Antibody Fv designs against a DUF2282 protein

A lysine in a loop, flanked by strands bearing tyrosine and valine, was the most distinctive residue of this site on the target, a DUF2282 domain-containing protein from Pseudomonadota. Nothing here was measured; every structure and outcome is a computed prediction.

Target sequence: MKPKFAALILGTTFSMAHAGTPVYGVSKDLGEALEKSVSAVEKAAQAHGTCVSTYPSLDTCKEAKGYWQCTAIRANHKGSCANKPSDLDNVIKAAKGLSGPAAKLGL

Starting Fv: VH: EVQLVESGGGLVQPGGSLRLSCAASGFTFSNYEMNWVRQAPGKGLEWVSWIHPGVDFDYYADSVKGRFTISRDNAKNSLSLQMNSLRDEDTAVYYCARDYEPYSSGNMGVWGQGTTVTVSS VL: DIQMTQSPSSVSASVGDRVTITCRASQGISNKLAWYQQKPGKAPKFLIYAASSLHSGVPSRFSGSGSGTDFTLTISSLQPEDFATYYCLQDLTSPLTFGGGTKVEIK

Co-folded model of the target and the binder:
Amino acid sequence: MKPKFAALILGTTFSMAHAGTPVYGVSKDLGEALEKSVSAVEKAAQAHGTCVSTYPSLDTCKEAKGYWQCTAIRANHKGSCANKPSDLDNVIKAAKGLSGPAAKLGL
Amino acid sequence: EVQLVESGGGLVQPGGSLRLSCAASGFTFSNYEMNWVRQAPGKGLEWVSWIHPGVDFDYYADSVKGRFTISRDNAKNSLSLQMNSLRDEDTAVYYCARDYEPYSSGNMGVWGQGTTVTVSS
Amino acid sequence: DIQMTQSPSSVSASVGDRVTITCRASQGISNKLAWYQQKPGKAPKFLIYAASSLHSGVPSRFSGSGSGTDFTLTISSLQPEDFATYYCLQDLTSPLTFGGGTKVEIK
């Protein structure tokens, strides 16, 4: 059953006026995509004069068309800032060197 | 209304160049992965290239790699295909297509009407 | 690269007939298979995504099935507007690849 996926898709394009602006890391390698999304969101936050609202995690990554896309969020305004998770660098290291069905990582 | 309108097709000699454009309207262009798909006369569909909406990341069919360049201008809601070193086998109708869902869904849900490229001596 | 083999290449049918078109992938593609309809001189029209999900506005006489390598598009009762060429597309990995097409013609 596909009740409201078109509406949910529009909802997942999500108004960013007050929630933040998504920033992406992409790569054939899951660990590299995750690493790139961290670097990109920190750089985007610094350039915008705000902070990271949401750091990426394995849960913010998806695989499509033979590559991984990991999503992080830059805050649109100073205020709600997230701290970098203490284990994120270890997660990135563990995920590097994997491609395709990285779901086998067990992460 | 969601629309894609291709332009820039024409007649060109082998070894020549041509730039195709696709004007997008009725949706948030910067949220969607975009594609070029072509169809030679009397033949089936051939996917050519896609480009990611947010990062400098694209992919090409082997038949065009090194000769064609996909690009986009999110401020102008415009997709482009620069075609260099054209060959007879590049003769086709070229379609601009948007993924069905935002952010790399893989399904081409919206199509333009196409622009014709003819490569002939 | 994943090759998509579509059969038959053509079928002659009458209005009211049940028409079945098959598509086979050279390797497993999960449910990452779409179906398109194309009439002469027109752009393809999106019919089905994720092997079996109907796109909004597509008549319920169209259905898709399959997973892995073997996929089927079925038109339960052919209508005059259904005479067209049908294509499958795999979107598991790049390059994206279409089947060779199936032309549905008037008997």

Binder residues are marked HC (heavy chain) or LC (light chain) and numbered sequentially along each chain; unmarked residues are the target's. In the starting model the lysine, K65, formed salt bridges with HC E33 and HC D99, lay against HC W50 and LC L96, and hydrogen-bonded through its backbone to CDR-L3. HC H52, HC V55 and HC F57 together covered Y24, V26 and Y67.

I'd call the first mutation, HC S105→N, neutral for predicted binding. The CDR-H3 serine had only grazed K65, whereas asparagine hydrogen-bonded to the A64 backbone and lay against A64, K65 and Y67. The added contacts brought no evident gain, and the starting Fv remained the running best.

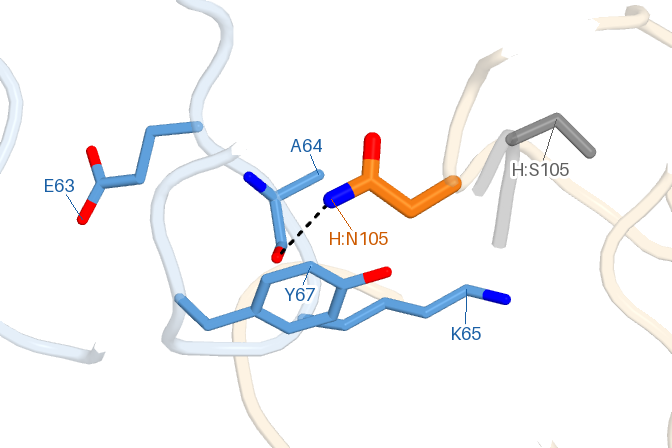
HC S105→N, with the old side chain gray, the new one orange, and target E63, A64, K65 and Y67 blue. In every panel, a dashed line is a polar contact in that particular model; some don't hold up in repeat predictions, and the text doesn't count them.

If tested, HC E33→I with LC T93→R should come out behind the running best. This design could not be placed reliably on the target. Isoleucine cannot reproduce the glutamate's salt bridge to K65 or hydrogen bond to Y67, a likely cause, though arginine also brought positive charge to a position near K65.

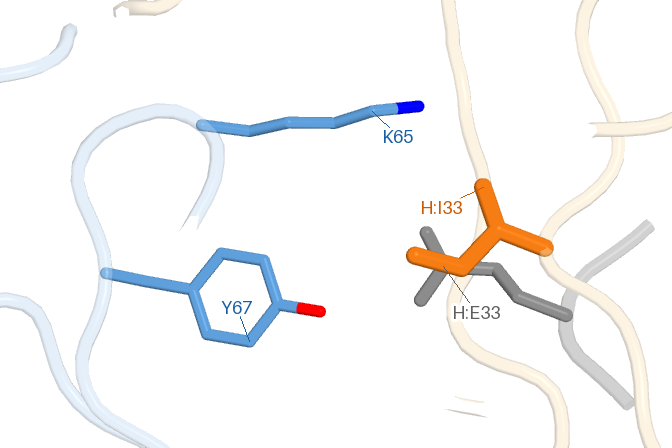
HC E33→I with target K65 and Y67.

HC N35→Q with LC L96→Y was predicted to be strongly unfavorable for binding. The asparagine had skirted K65 and the leucine had rested against it, but the variant gave no trustworthy complex. Larger side chains may have crowded the lysine.

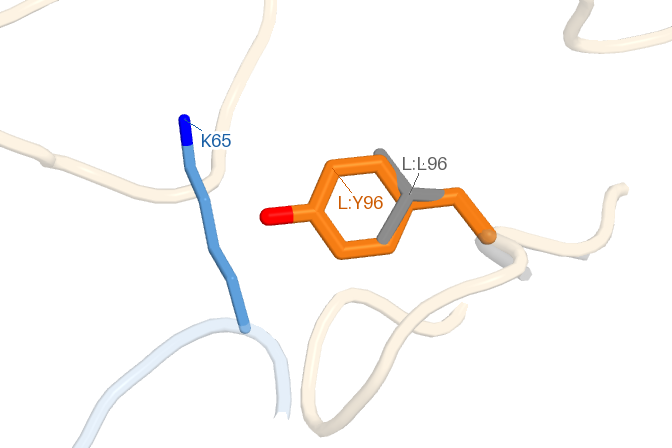
LC L96→Y with target K65.

Computed binding after HC S104→F was on par with that of the running best. A hydrogen bond to Y67 gave way to ring contacts with A64, Y67, W68 and Q69, while LC L92 reached P101. There was room for bulk, but the trade seemed even.

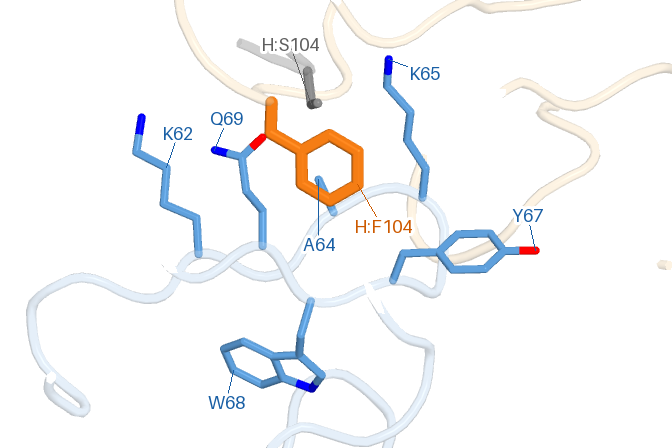
HC S104→F with target A64, Y67, W68 and Q69.

The binder bearing HC N31→V was expected to engage the target about as tightly as the running best. Neither residue made lasting contact from this CDR-H1 position, which fitted the outcome, although the Fv shifted on the target.

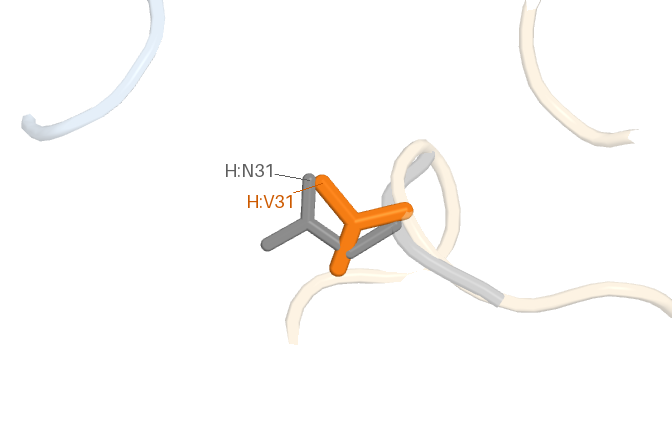
HC N31→V, with the old binder overlaid on the new pose and no target residue near enough to draw.

LC L92→Y, placed in the running best, shifted predicted binding favorably and was carried forward. This CDR-L3 position kept its backbone hydrogen bond to G66, lost the one to K65, and gained contact with P101. Aromatic rings sit well against proline, which plausibly explained the gain.

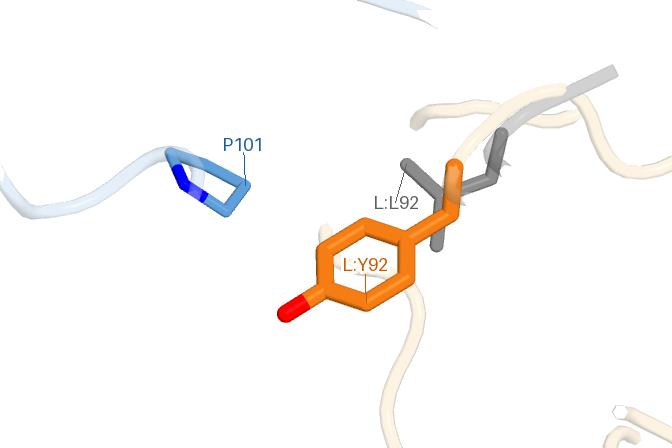
LC L92→Y with target P101.

I'd call LC T93→Y a predicted loser for binding. Threonine had brushed K65 and G66, while tyrosine reached P101 and the Fv moved. LC Y92 gained a backbone hydrogen bond with K65 as LC S94 lost its own, so the extra ring may have pulled the loop out of register.

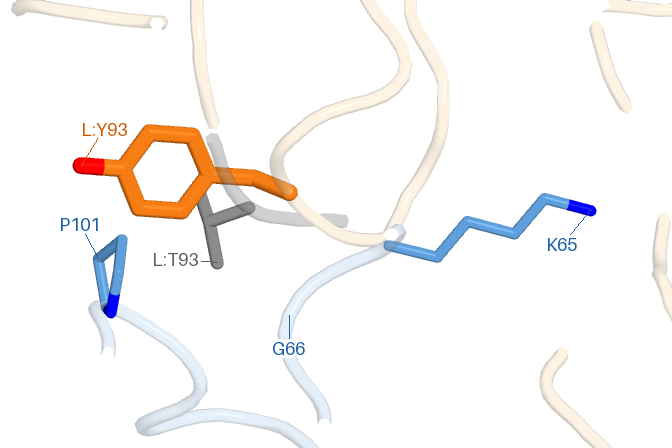
LC T93→Y with target K65, G66 and P101.

In a test, HC E33→L with LC K32→R would be expected to trail the running best. Leucine only skimmed K65 and Y67, giving up the salt bridge and hydrogen bond, and the binder shifted. Arginine, like the lysine before it, stayed marginal near E63. The missing acid was the likelier cause, though it was not isolated.

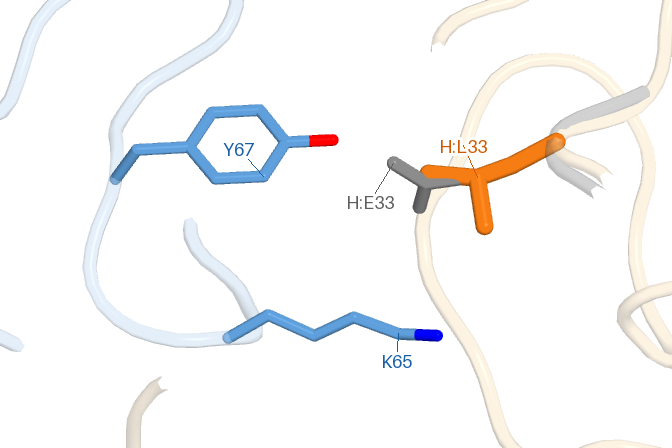
HC E33→L with target K65 and Y67.

HC Y103→L with HC S105→D was favorable for modelled binding and became the running best. Leucine kept the contact with Y24 but lost a backbone hydrogen bond to Q69. The serine had by then been lying against K65 and bonding to Y67, whereas aspartate hardly met K65. These losses did not explain the gain; longer-range attraction to the lysine was one possibility.

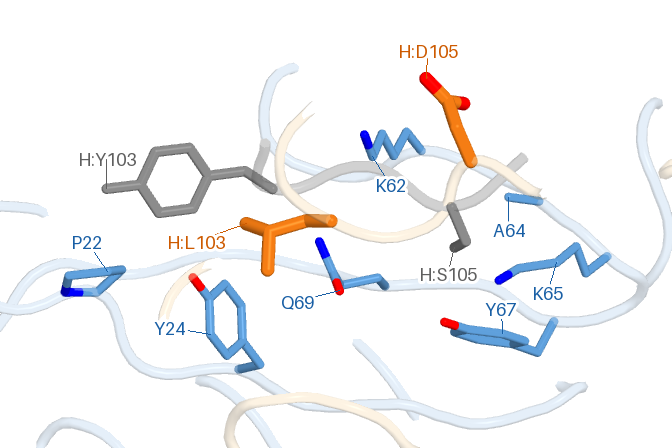
HC Y103→L and HC S105→D with target Y24, K65, Y67 and Q69.

Predicted binding after HC D58→T, HC L103→Y, HC D105→S and LC Y92→L was worse than that of the running best. The CDR-L3 contact with P101 disappeared, although HC Y103 made a backbone hydrogen bond to K62 and HC H52 settled against Q69. HC position 58 had no stable contact either way, so undoing the accepted mutations probably caused the decline.

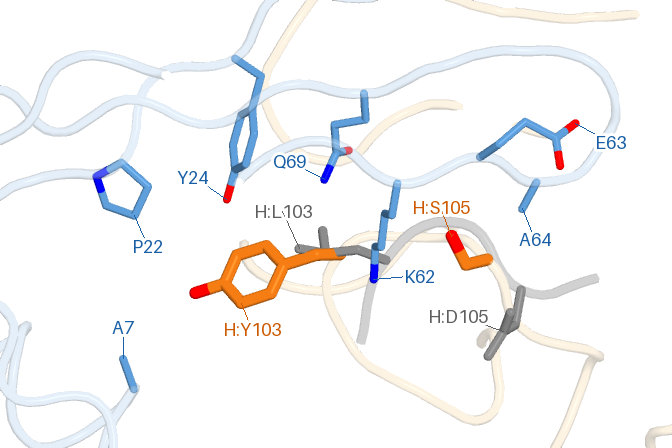
HC L103→Y and HC D105→S near target Y24, K62, A64 and Q69, with the old binder overlaid on the new pose.

The binder bearing HC E33→W, LC K32→L, LC D91→Q and LC S94→D was predicted to engage the target far less tightly than the running best. No dependable arrangement emerged. The design removed acids around K65, including a salt-bridge partner, and replaced the serine that bonded to its backbone, but blame could not be apportioned.

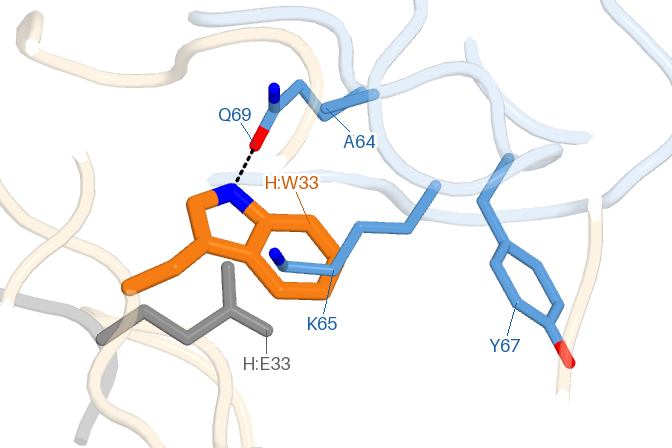
HC E33→W with target A64, K65, Y67 and Q69.

HC G54→V with LC S94→I left computed binding about where it was, and the pair was not adopted. Isoleucine lost serine's side-chain bond to K65, kept the backbone pairing, and added a backbone bond to K28. Valine found no steady partner, and as the Fv moved, HC F57 gained S27 while HC H52 lost Y24.

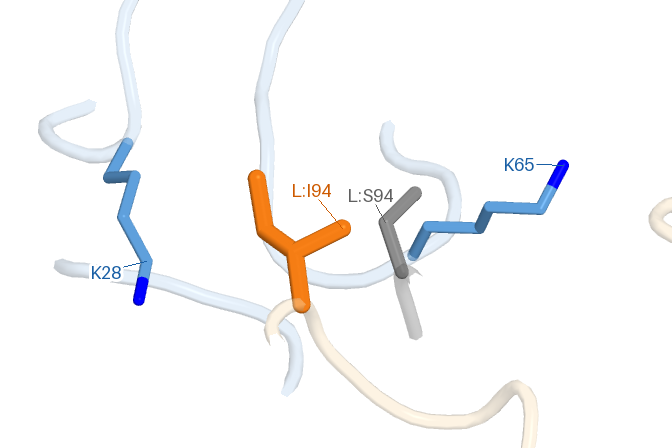
LC S94→I with target K28 and K65.

I'd call HC G106→A a loser for predicted binding. Glycine's faint contact with K65 vanished and the binder repositioned. So small a lost contact explained little; CDR-H3 may have needed glycine's compactness or backbone freedom here.

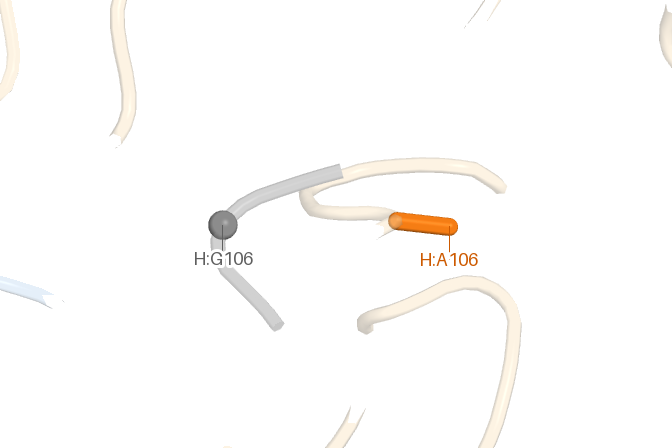
HC G106→A, with the old binder overlaid on the new pose and no target residue within drawing range.

If tested, HC H52→F with LC T93→S should fall behind the running best. Phenylalanine touched V26, Y67 and Q69 but lacked histidine's hydrogen bond to Q69 and contact with Y24; serine remained as peripheral as threonine. In the shifted complex, HC E33 lost its bond to Y67 and HC V55 left V26. New contacts, including a salt bridge from LC K32 to E63, apparently did not compensate.

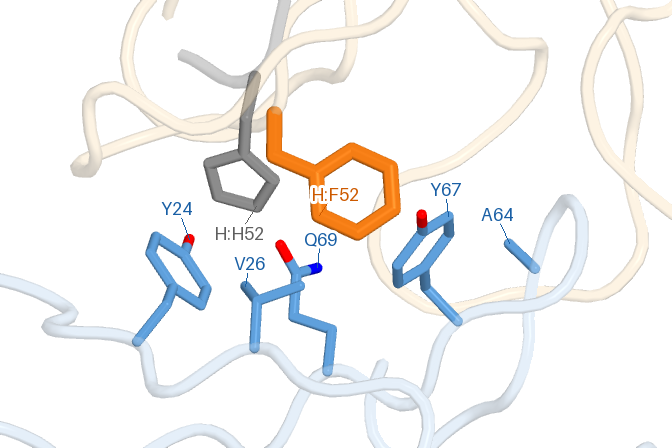
HC H52→F with target Y24, V26, Y67 and Q69.

The combination of HC W50→D, HC G106→D, LC T93→Q and LC L96→Y was highly unfavorable for predicted binding. Its placement on the target was uncertain. Tryptophan had lain against Y67 and leucine against K65, suggesting that extra acids could not substitute for well-fitted nonpolar walls.

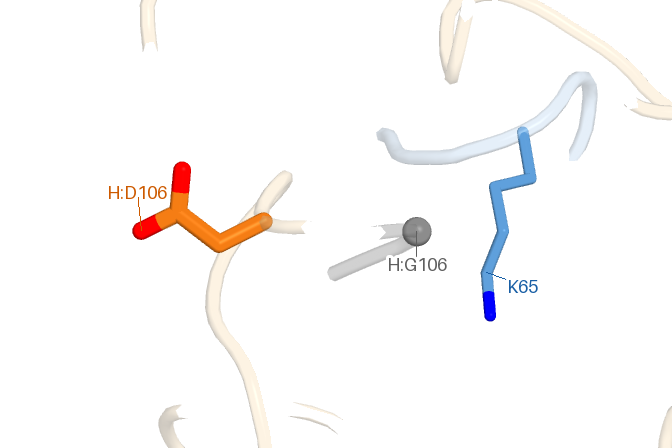
HC G106→D near target K65, with the variant overlaid on the earlier design's pose.

Modelled binding after HC G54→V, HC S104→Q, HC D105→G and LC D91→E was better than that of the running best, and all were kept. Glutamine stretched along K62, A64, Y67 and Q69 and bonded to the Y67 backbone, where serine had offered only a hydrogen bond to Y67. Valine now covered Y24 as HC H52 withdrew from it, and HC F57 reached S27. HC G105 made no lasting contact, and LC E91 stayed at the fringe of K65. Glutamine and valine looked the likeliest contributors, but neither was tried alone.

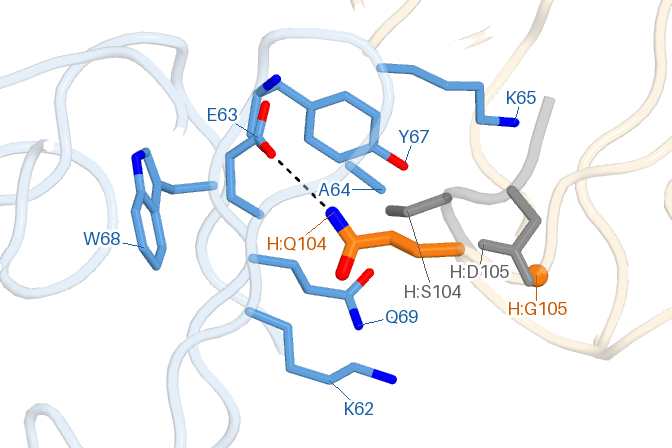
HC S104→Q and HC D105→G with target K62, A64, K65, Y67 and Q69.

The binder bearing LC Y92→E was expected to hold the target about as tightly as the running best, which kept its tyrosine. Glutamate traded the firm P101 contact for glancing ones with E63, K65, G66 and P101. The ring that had earlier beaten leucine thus seemed dispensable in this background, for reasons the contacts did not reveal.

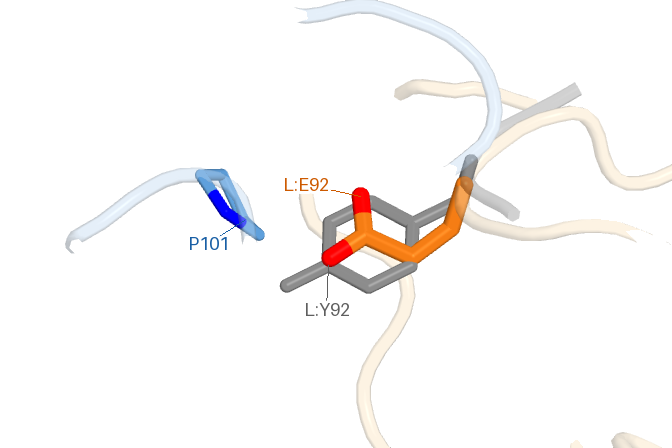
LC Y92→E with target P101.

HC W50→H with LC L96→D, placed in the running best, shifted predicted binding sharply for the worse. No credible complex remained. The mutations shrank the aromatic surface beside Y67 and removed the leucine beside K65, whose hydrocarbon stem probably suited a nonpolar neighbor.

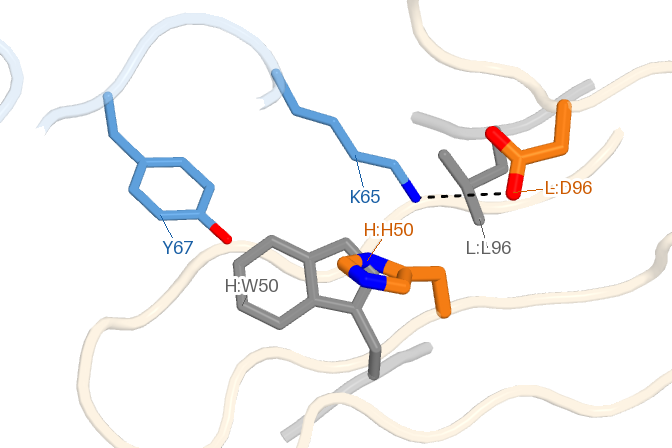
HC W50→H and LC L96→D with target K65 and Y67.

The best design overall carried HC G54→V, HC Y103→L, HC S104→Q, HC S105→G, LC D91→E and LC L92→Y. Its predicted binding was far better than the starting Fv's, and its interface was modelled with confidence.

Final Fv: VH: EVQLVESGGGLVQPGGSLRLSCAASGFTFSNYEMNWVRQAPGKGLEWVSWIHPVVDFDYYADSVKGRFTISRDNAKNSLSLQMNSLRDEDTAVYYCARDYEPLQGGNMGVWGQGTTVTVSS VL: DIQMTQSPSSVSASVGDRVTITCRASQGISNKLAWYQQKPGKAPKFLIYAASSLHSGVPSRFSGSGSGTDFTLTISSLQPEDFATYYCLQEYTSPLTFGGGTKVEIK

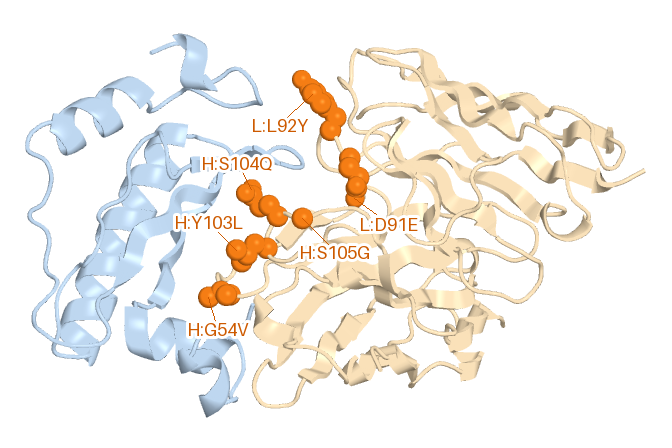
The whole final complex, with the target pale blue, the binder pale orange, and side chains differing from the start as orange spheres.

The predictions favored enclosing K65 with acids at HC E33 and HC D99, a nonpolar wall at LC L96, and backbone pairing at LC position 94. Across Y24, V26 and Y67 they favored aromatic HC W50 and HC F57 alongside aliphatic HC V54, HC V55 and HC L103. Near Y67 and Q69, HC H52 and HC Q104 combined close fit with hydrogen bonding. LC position 92 accepted tyrosine or glutamate, and HC position 105 tolerated several small or polar residues. The predictions argued against alanine at HC G106 and tyrosine at LC T93. They also discouraged replacing HC E33, HC W50, HC H52 or LC L96, although each of those was changed only in combination with other mutations.